# Editing a minibinder against an ACT domain-containing protein

The target is an ACT domain-containing protein from unclassified Mesosutterella.

Target sequence: MEAAFKEAGLALQACPYLFAVAKIADPSGIDWSVPWTFVSSTPGELSIVCQEKALPASARPVSYGWKMIRVIGKMPFDAVGVMASLSGALAREGIPLLAFSSYDTDFLFVKSVHCSRALEALEKGGCRVRR

Starting binder sequence: MRILTIIRGEDEYLRVVFIEDDNDDDKKFTRMYAYVIKSLEELKKVLKLSPDEALEYLKKSKGRFFKRVFS

This is the structural model for those sequences.
Amino acid sequence: MEAAFKEAGLALQACPYLFAVAKIADPSGIDWSVPWTFVSSTPGELSIVCQEKALPASARPVSYGWKMIRVIGKMPFDAVGVMASLSGALAREGIPLLAFSSYDTDFLFVKSVHCSRALEALEKGGCRVRR
Amino acid sequence: MRILTIIRGEDEYLRVVFIEDDNDDDKKFTRMYAYVIKSLEELKKVLKLSPDEALEYLKKSKGRFFKRVFS
């Protein structure tokens, strides 16, 4: 496991909501008042990760039953390799994931059935898991 | 390729994050740009633009444009 996140004392927390991952035709049905909504755009495609109850009516196809694990606190501006280390720990356990980075922090999404095992793997790698 | 992501976190502000891969002197880099959007009207404008047009529009946002580079 990379020394950077062990030495930084990274704290992780699973968000209490269930999330859906889906494609959407356009952004018009997105309820931005609901916390924890992630919309990704590439030419010709929009996708969304959001709380299941906030899923737009146009969403298709949909994958339900995801949990969000987020890094708590601010990451150093030059904290290179943190996401790669987190993703690597889950990949070694065979746990599929989605990852997003913002300027301030990182987010991992795993299927809810894998969430406890994912947190254990990250804790063994040196992260602090907050409940 | 340039990926645009819009994130509504816990607070009321929306963050627009662009991630792109690039080559500079035959080295591959990933660049992250981030902006804070303060209104739904600005968000609607950004979502009508292509990722490239949106990035150019947001680069003119004083005090809200941030850049981060990985390799």
């Amino acid at each position: 496991m990379e020394a950077a996140f062990k030495e930084a004392g990274l704290a992780l927390q699973a968000c209490p909501y269930l999330f859906a991952v889906a494609k959407i035709a356009d952004p018009s049905g997105i309820d931005w008042s609901v916390p924890w909504t992630f919309v990704s755009s590439t030419p010709g495609e929009l996708s969304i990760v959001c709380q299941e109850k906030a899923l737009p009516a146009s969403a298709r196809p949909v994958s339900y039953g995801w949990k969000m694990i987020r890094v708590i606190g601010k990451m150093p501006f030059d904290a290179v390799g943190v996401m790669a280390s987190l993703s690597g720990a889950l990949a070694r356990e065979g746990i599929p994931l989605l990852a997003f980075s913002s300027y301030d922090t990182d987010f991992l999404f795993v299927k809810s059935v894998h969430c406890s095992r994912a947190l254990e793997a990250l804790e063994k790698g040196g992260c602090r898991v907050r409940r | 390729m340039r990926i645009l992501t819009i994130i509504r976190g816990e607070d009321e502000y929306l963050r627009v994050v662009f991630i792109e891969d690039d080559n500079d002197d035959d080295k591959k880099f990933t660049r992250m740009y981030a902006y804070v959007i303060k209104s739904l009207e600005e968000l609607k404008k950004v979502l009508k633009l292509s990722p490239d047009e949106a990035l150019e529009y947001l680069k003119k946002s004083k005090g809200r444009f941030f850049k981060r580079v990985f390799s």

All structures and binding effects described here are computed predictions, not experimental measurements.

## Leu14→Phe and Phe66→Arg

Problem: Binder Leu14, in strand 2, rests on target Trp32, and binder Phe66, in strand 4, on target Tyr103. What happens with Phe and Arg in their places?

Solution: The predicted effect is strongly positive, and both edits are carried forward. Phe14 stays on Trp32, where its ring may fit better. Arg66 has no stable partner, but binder Arg68 now reaches Tyr103. Neither edit can be credited alone.

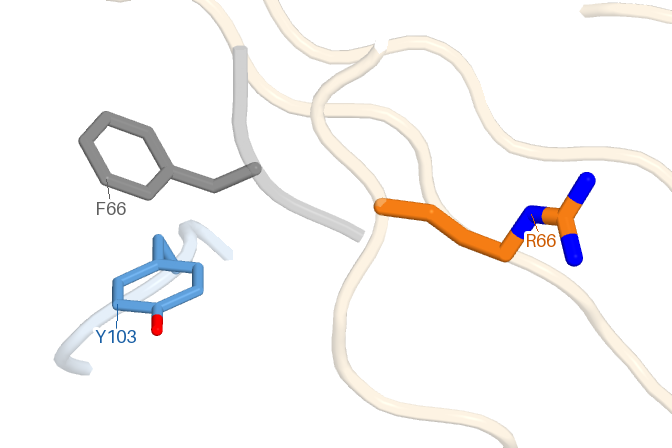
Phe66→Arg beside Tyr103, with the old side chain gray, the new one orange and the target blue. Each close-up shows one of several predicted models, with close polar atoms joined by dashes; a bond that most other predictions lack is treated as absent in the text.

## Met32→Leu and Lys67→Leu

Problem: Binder Met32, in strand 3, lies across target Ser101, Ser102 and Tyr103, while binder Lys67, in strand 4, grazes target Phe77 and Tyr103. How do leucines compare?

Solution: The mutant is predicted to destabilize the complex relative to the best design so far. Leu32 keeps the serines, but neither leucine reaches Tyr103. Methionine's longer, flexible chain may span this patch better.

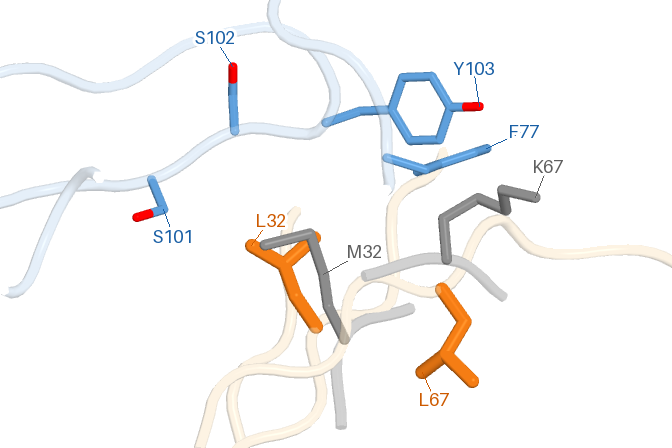
Met32→Leu and Lys67→Leu with target Phe77, Ser101, Ser102 and Tyr103.

## Ile3→Leu and Lys67→Leu

Problem: Binder Ile3, in strand 1, sits against target Thr42, and binder Lys67 skims target Phe77 and Tyr103. What if both become leucine?

Solution: The predicted effect is negative. Leu3 only brushes target Ser40, Ser41 and Thr42, and Leu67 holds no contact. Moving the side chain's branch point at position 3 probably loosens its fit.

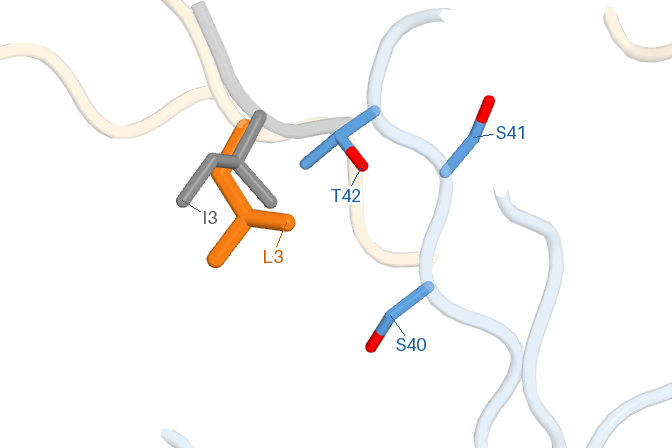
Ile3→Leu with target Ser40, Ser41 and Thr42.

## Thr5→Met, Phe14→Ala and Lys67→Phe

Problem: Binder Thr5, in strand 1, hydrogen-bonds to target Ser40 and touches target Phe100. Binder Phe14 meets target Trp32, and binder Lys67 grazes target Phe77 and Tyr103. How does replacing all three turn out?

Solution: It is predicted to destabilize the complex greatly. The binder cannot be placed reliably, so its new contacts are unknown. Losing the threonine hydroxyl and the ring at position 14 are plausible causes.

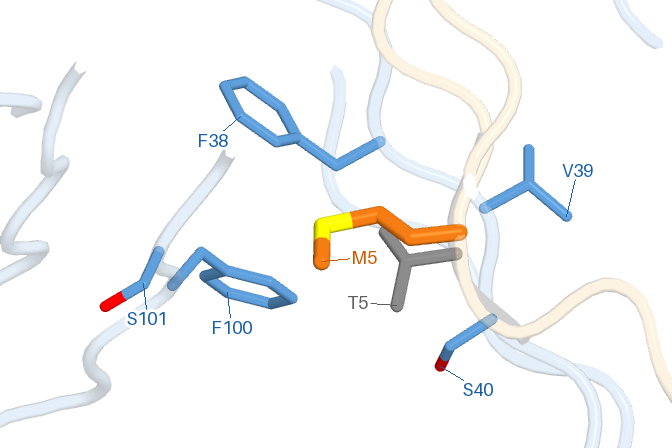
Thr5→Met with target Phe38, Ser40 and Phe100.

## Ile6→Val, Arg8→Lys and Phe70→Tyr

Problem: In binder strand 1, Ile6 makes backbone hydrogen bonds with target Val39, and Arg8 with target Trp36 and Thr37. Both touch target Trp32, whose backbone Arg8 also bonds. Binder Phe70, in strand 4, has no lasting contact. What do these conservative edits do?

Solution: They are predicted to stabilize the complex, and this mutant becomes the best design so far. Val6 and Lys8 preserve the backbone pairing and Trp32 packing, though the bond to Trp32 disappears. Tyr70 lightly touches target Val80, and binder Ile7 gains target Ser102. The strand may sit better, but no single edit is isolated.

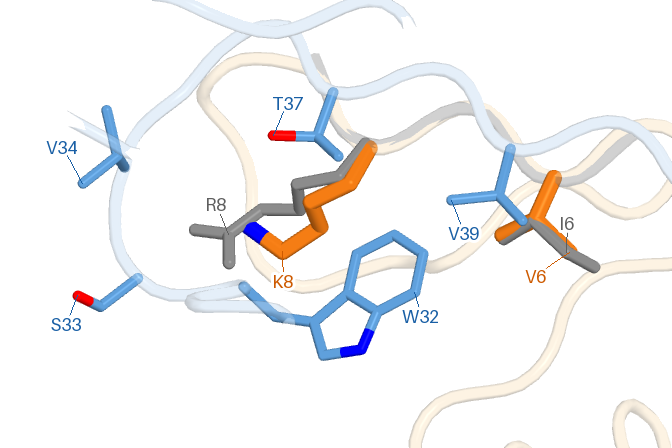
Arg8→Lys and Ile6→Val with target Trp32, Thr37 and Val39.

## Val6→Leu and Leu47→Gln

Problem: Binder Val6 pairs with target Val39 and touches target Trp32, while binder Leu47, in helix 1, leans on target Pro27. How do Leu and Gln fare?

Solution: Their predicted effect is negative. Leu6 retains its contacts, Gln47 shifts to Trp32, and binder Ile7 loses target Ser102 and Phe107. A polar amide may suit this nonpolar patch poorly, or the larger Leu6 may nudge the strand.

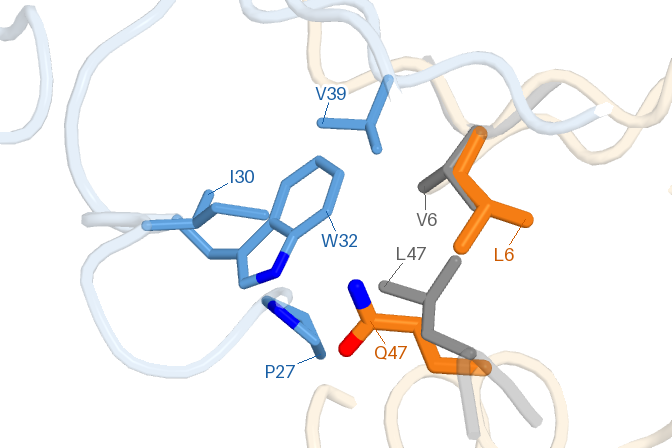
Val6→Leu and Leu47→Gln with target Pro27, Trp32 and Val39.

## Leu4→Asn, Lys8→Thr and Glu10→Met

Problem: In binder strand 1, Leu4 pairs with target Ser41, and Lys8 with target Trp36 and Thr37 while touching Trp32. Binder loop residue Glu10 rests on Trp36. What follows from changing all three?

Solution: The predicted effect is strongly negative, with no dependable placement of the binder. Disturbed strand pairing is one possibility, but there are no contacts to confirm it.

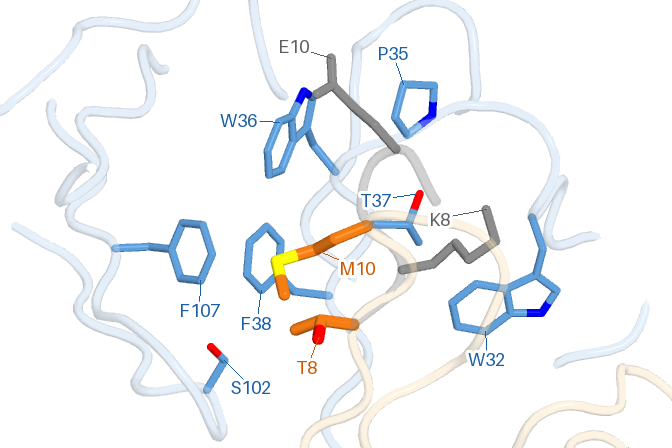
Lys8→Thr and Glu10→Met with target Trp32, Trp36 and Thr37.

## Lys48→Asn and Arg68→Lys

Problem: Binder Lys48, in helix 1, has no regular target partner. Binder Arg68, in strand 4, lies against target Tyr103 and hydrogen-bonds to its backbone. What do Asn and Lys bring?

Solution: The predicted effect is neutral, and the edits are not kept. Asn48 just reaches target Pro27. Lys68 reproduces arginine's contacts, suggesting that either long, positive side chain serves.

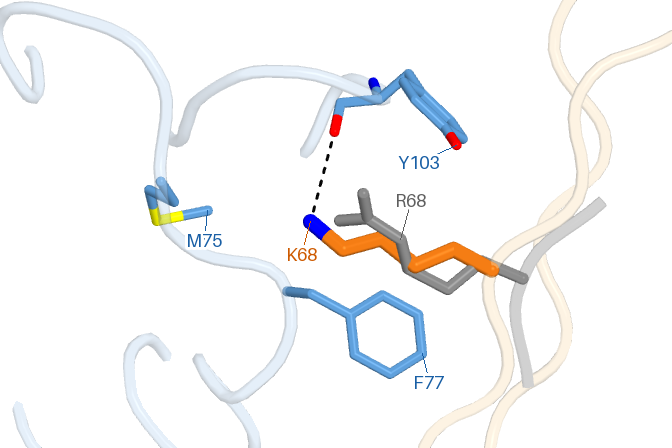
Arg68→Lys with target Met75, Phe77 and Tyr103.

## Ala34→Ser, Lys67→Leu and Arg68→Lys

Problem: Binder Ala34, in strand 3, touches target Tyr103, which binder Lys67 grazes and binder Arg68 hydrogen-bonds. How does this cluster respond to editing?

Solution: Predicted stability is about unchanged, so the best design so far stands. Each replacement maintains its predecessor's contacts, and serine is probably small enough to fit where alanine does.

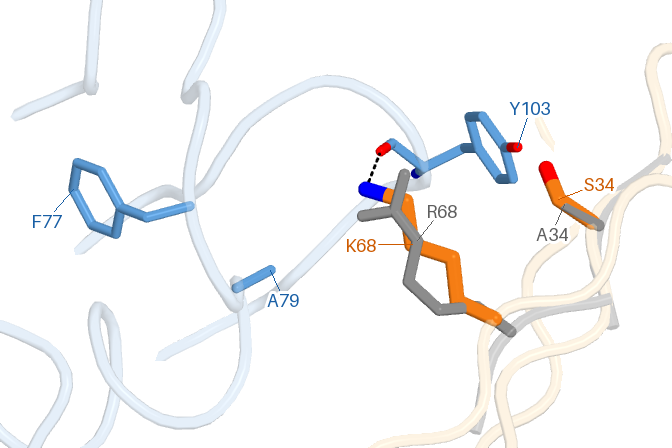
Arg68→Lys and Ala34→Ser with target Phe77, Ala79 and Tyr103.

## Ile7→Val and Pro51→Ile

Problem: Binder Ile7, in strand 1, nestles among target Phe38, Ser102 and Phe107. Binder Pro51, in helix 2, meets target Ser41, Thr42 and Pro43. What happens with Val and Ile?

Solution: The pair is predicted to destabilize the complex. Val7 keeps the same neighbours, Ile51 loses Ser41, and binder Met32 leaves target Ser101 and Ser102. Valine may underfill the aromatic patch, and proline's compact ring may fit its site better.

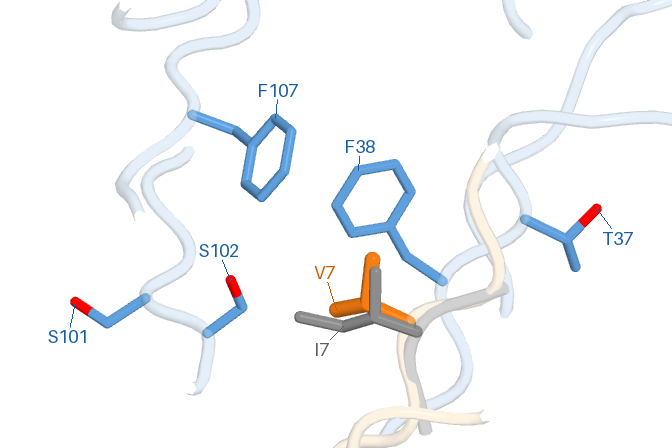
Ile7→Val with target Phe38, Ser102 and Phe107.

## Val17→Asn, Leu43→Val and Arg68→Lys

Problem: Binder Val17, in strand 2, skims target Ser101 and Ser102. Binder Leu43, in helix 1, touches target Trp32, and binder Arg68 bonds target Tyr103. How does this mutant compare?

Solution: Little changes in predicted stability, and it is not adopted. Asn17 settles on Ser102, and Lys68 moves its hydrogen bond to the backbone of target Phe77. Val43 nearly loses Trp32, but binder Leu47 gains it, perhaps compensating.

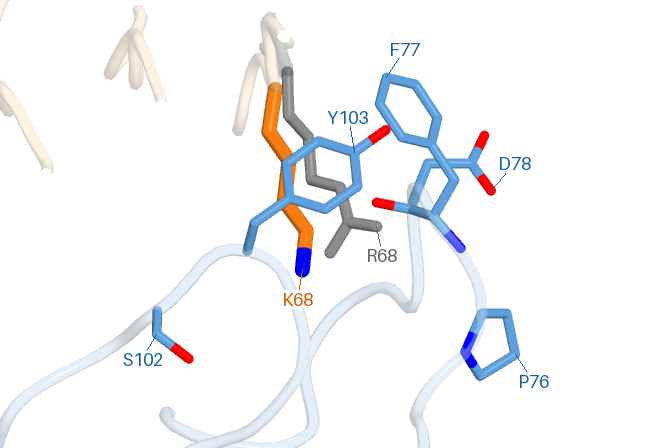
Arg68→Lys with target Phe77, Ser102 and Tyr103.

## Glu10→Asp, Phe14→Met and Arg68→Pro

Problem: Binder Glu10, Phe14 and Arg68 contact target Trp36, Trp32 and Tyr103, respectively. What if these aromatic residues get different partners?

Solution: The predicted effect is negative. Asp10 remains on Trp36, but Met14 and Pro68 lose steady contact. Proline cannot donate arginine's hydrogen bond and methionine lacks a ring to lay against Trp32, so either could contribute.

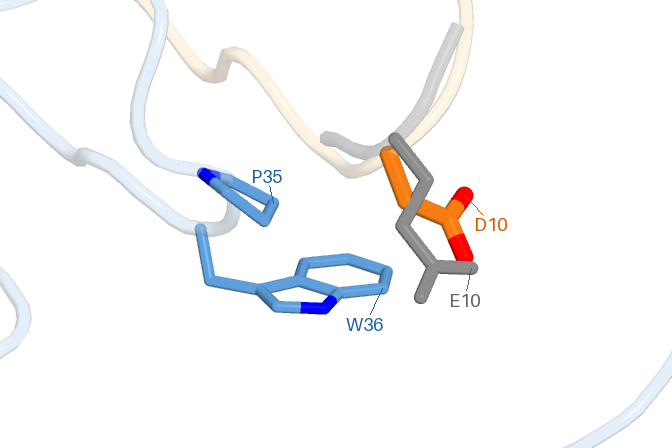
Glu10→Asp with target Pro35 and Trp36.

## Leu4→Ala and Glu10→Asp

Problem: Binder Leu4 bonds backbone to backbone with target Ser41, and binder Glu10 lies on target Trp36. What does shortening both do?

Solution: It is predicted to destabilize the complex. Both contacts survive, and binder Gly9 even gains a backbone bond with Trp36, so the contacts do not explain the result.

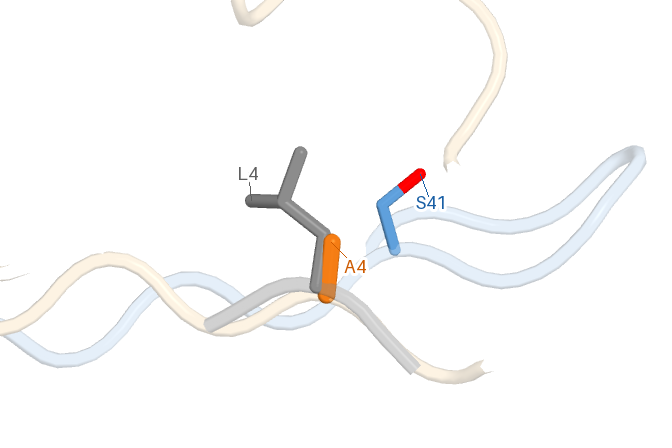
Leu4→Ala with target Ser41.

## Met32→Val, Leu47→Met and Arg66→Phe

Problem: In the best design so far, binder Met32 spans target Ser101 to Tyr103, binder Leu47 meets target Pro27, and binder Arg66 now touches Tyr103. How do Val, Met and Phe fare?

Solution: Together their predicted effect is negative. Met47 adds target Trp32 and Val39, but Val32 and Phe66 hold no contact, and binder Ile7 loses target Ser102 and Phe107. Those losses probably outweigh the added packing.

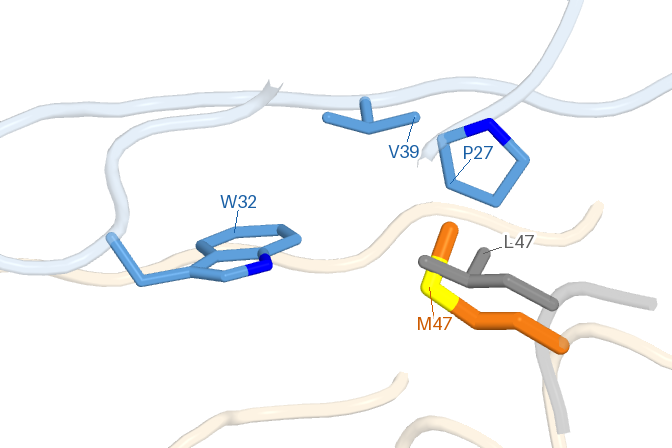
Leu47→Met with target Pro27, Trp32 and Val39.

## Ile7→Leu and Pro51→Asp

Problem: Binder Ile7 contacts target Phe38, Ser102 and Phe107, and binder Pro51 covers target Ser41 to Pro43. What do Leu and Asp do here?

Solution: They are predicted to destabilize the complex greatly. Leu7 loses Ser102, Asp51 only grazes Ser41, and binder Ala34 leaves target Tyr103. A charged carboxylate likely replaces proline's nonpolar ring poorly, although leucine's different branching may also matter.

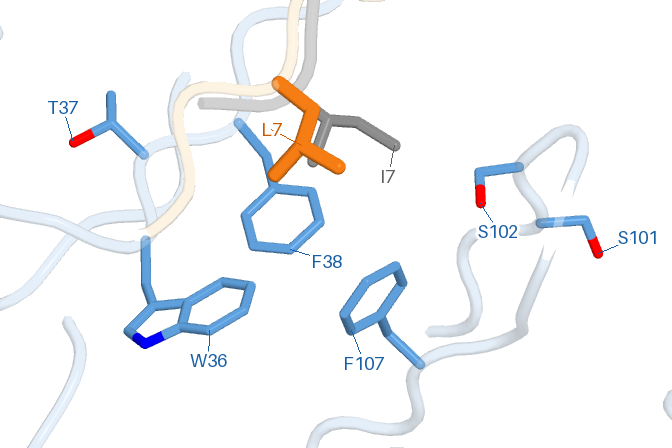
Ile7→Leu with target Phe38, Ser102 and Phe107.

## Ile3→Gln and Ile7→Val

Problem: Binder Ile3 rests on target Thr42, and binder Ile7 on target Phe38, Ser102 and Phe107. What comes of replacing both isoleucines?

Solution: The predicted effect is negative. Gln3 and Val7 keep those partners, but binder Arg68 loses its hydrogen bond to target Tyr103. Less nonpolar surface along the strand may contribute.

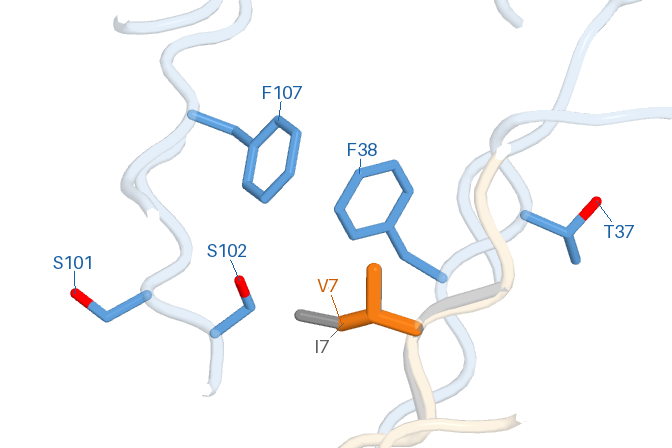
Ile7→Val with target Thr37, Phe38, Ser102 and Phe107.

## Val17→Thr and Lys67→Phe

Problem: Binder Val17 brushes target Ser101 and Ser102, and binder Lys67 brushes target Tyr103. How do a hydroxyl and an aromatic ring compare?

Solution: This mutant is predicted to destabilize the complex. Thr17 remains in light contact, while Phe67 finds no stable partner. Binder Thr5 loses its bond to target Ser40, and binder Ile7 and Met32 lose some packing, suggesting an indirect shift.

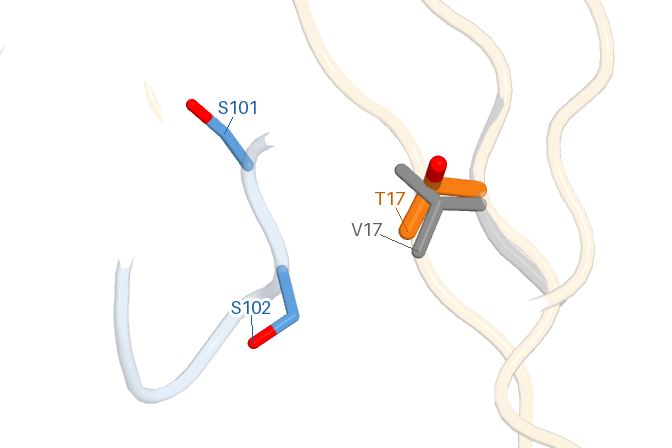
Val17→Thr with target Ser101 and Ser102.

## The final design

The best design overall carries Leu14→Phe, Phe66→Arg, Ile6→Val, Arg8→Lys and Phe70→Tyr. Together they are predicted to stabilize the complex greatly relative to the start, with a confidently modelled interface.

Final sequence: MRILTVIKGEDEYFRVVFIEDDNDDDKKFTRMYAYVIKSLEELKKVLKLSPDEALEYLKKSKGRFRKRVYS

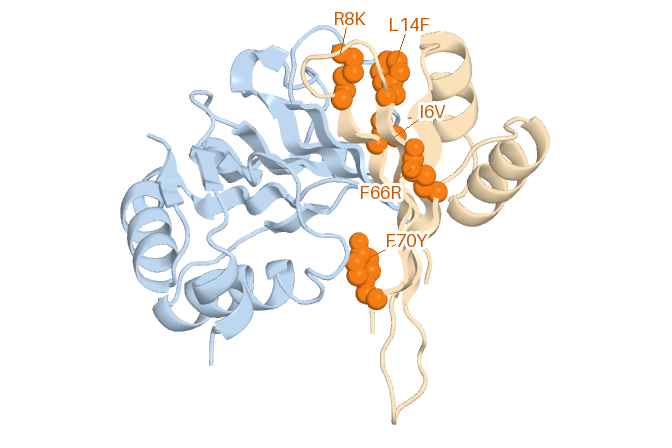
The final complex, with the target pale blue, the binder pale orange and side chains that differ from the start as orange spheres.

## What this target wants from a binder

The predictions favor a binder strand whose positions 4, 6 and 8 pair with the target backbone between Trp36 and Ser41. Along it, they favor isoleucine at 3 against target Thr42, threonine at 5 for bonding to target Ser40, and isoleucine at 7 against target Phe38 and Phe107.

Around that strand, the preferred model covers target Trp32 with an aromatic ring at binder position 14 and leucines from helix 1, and sets binder Pro51 against target Ser41 to Pro43. Near target Tyr103, it has a flexible methionine at binder position 32, a small residue at 34 and arginines at 66 and 68, with lysine tolerated at 68.

The predictions argue against shortening binder position 32, removing the ring at 14, placing aspartate at 51 or proline at 68, and changing Leu4 and Glu10 together. Because every mutant combines edits, these preferences for individual positions remain inferences.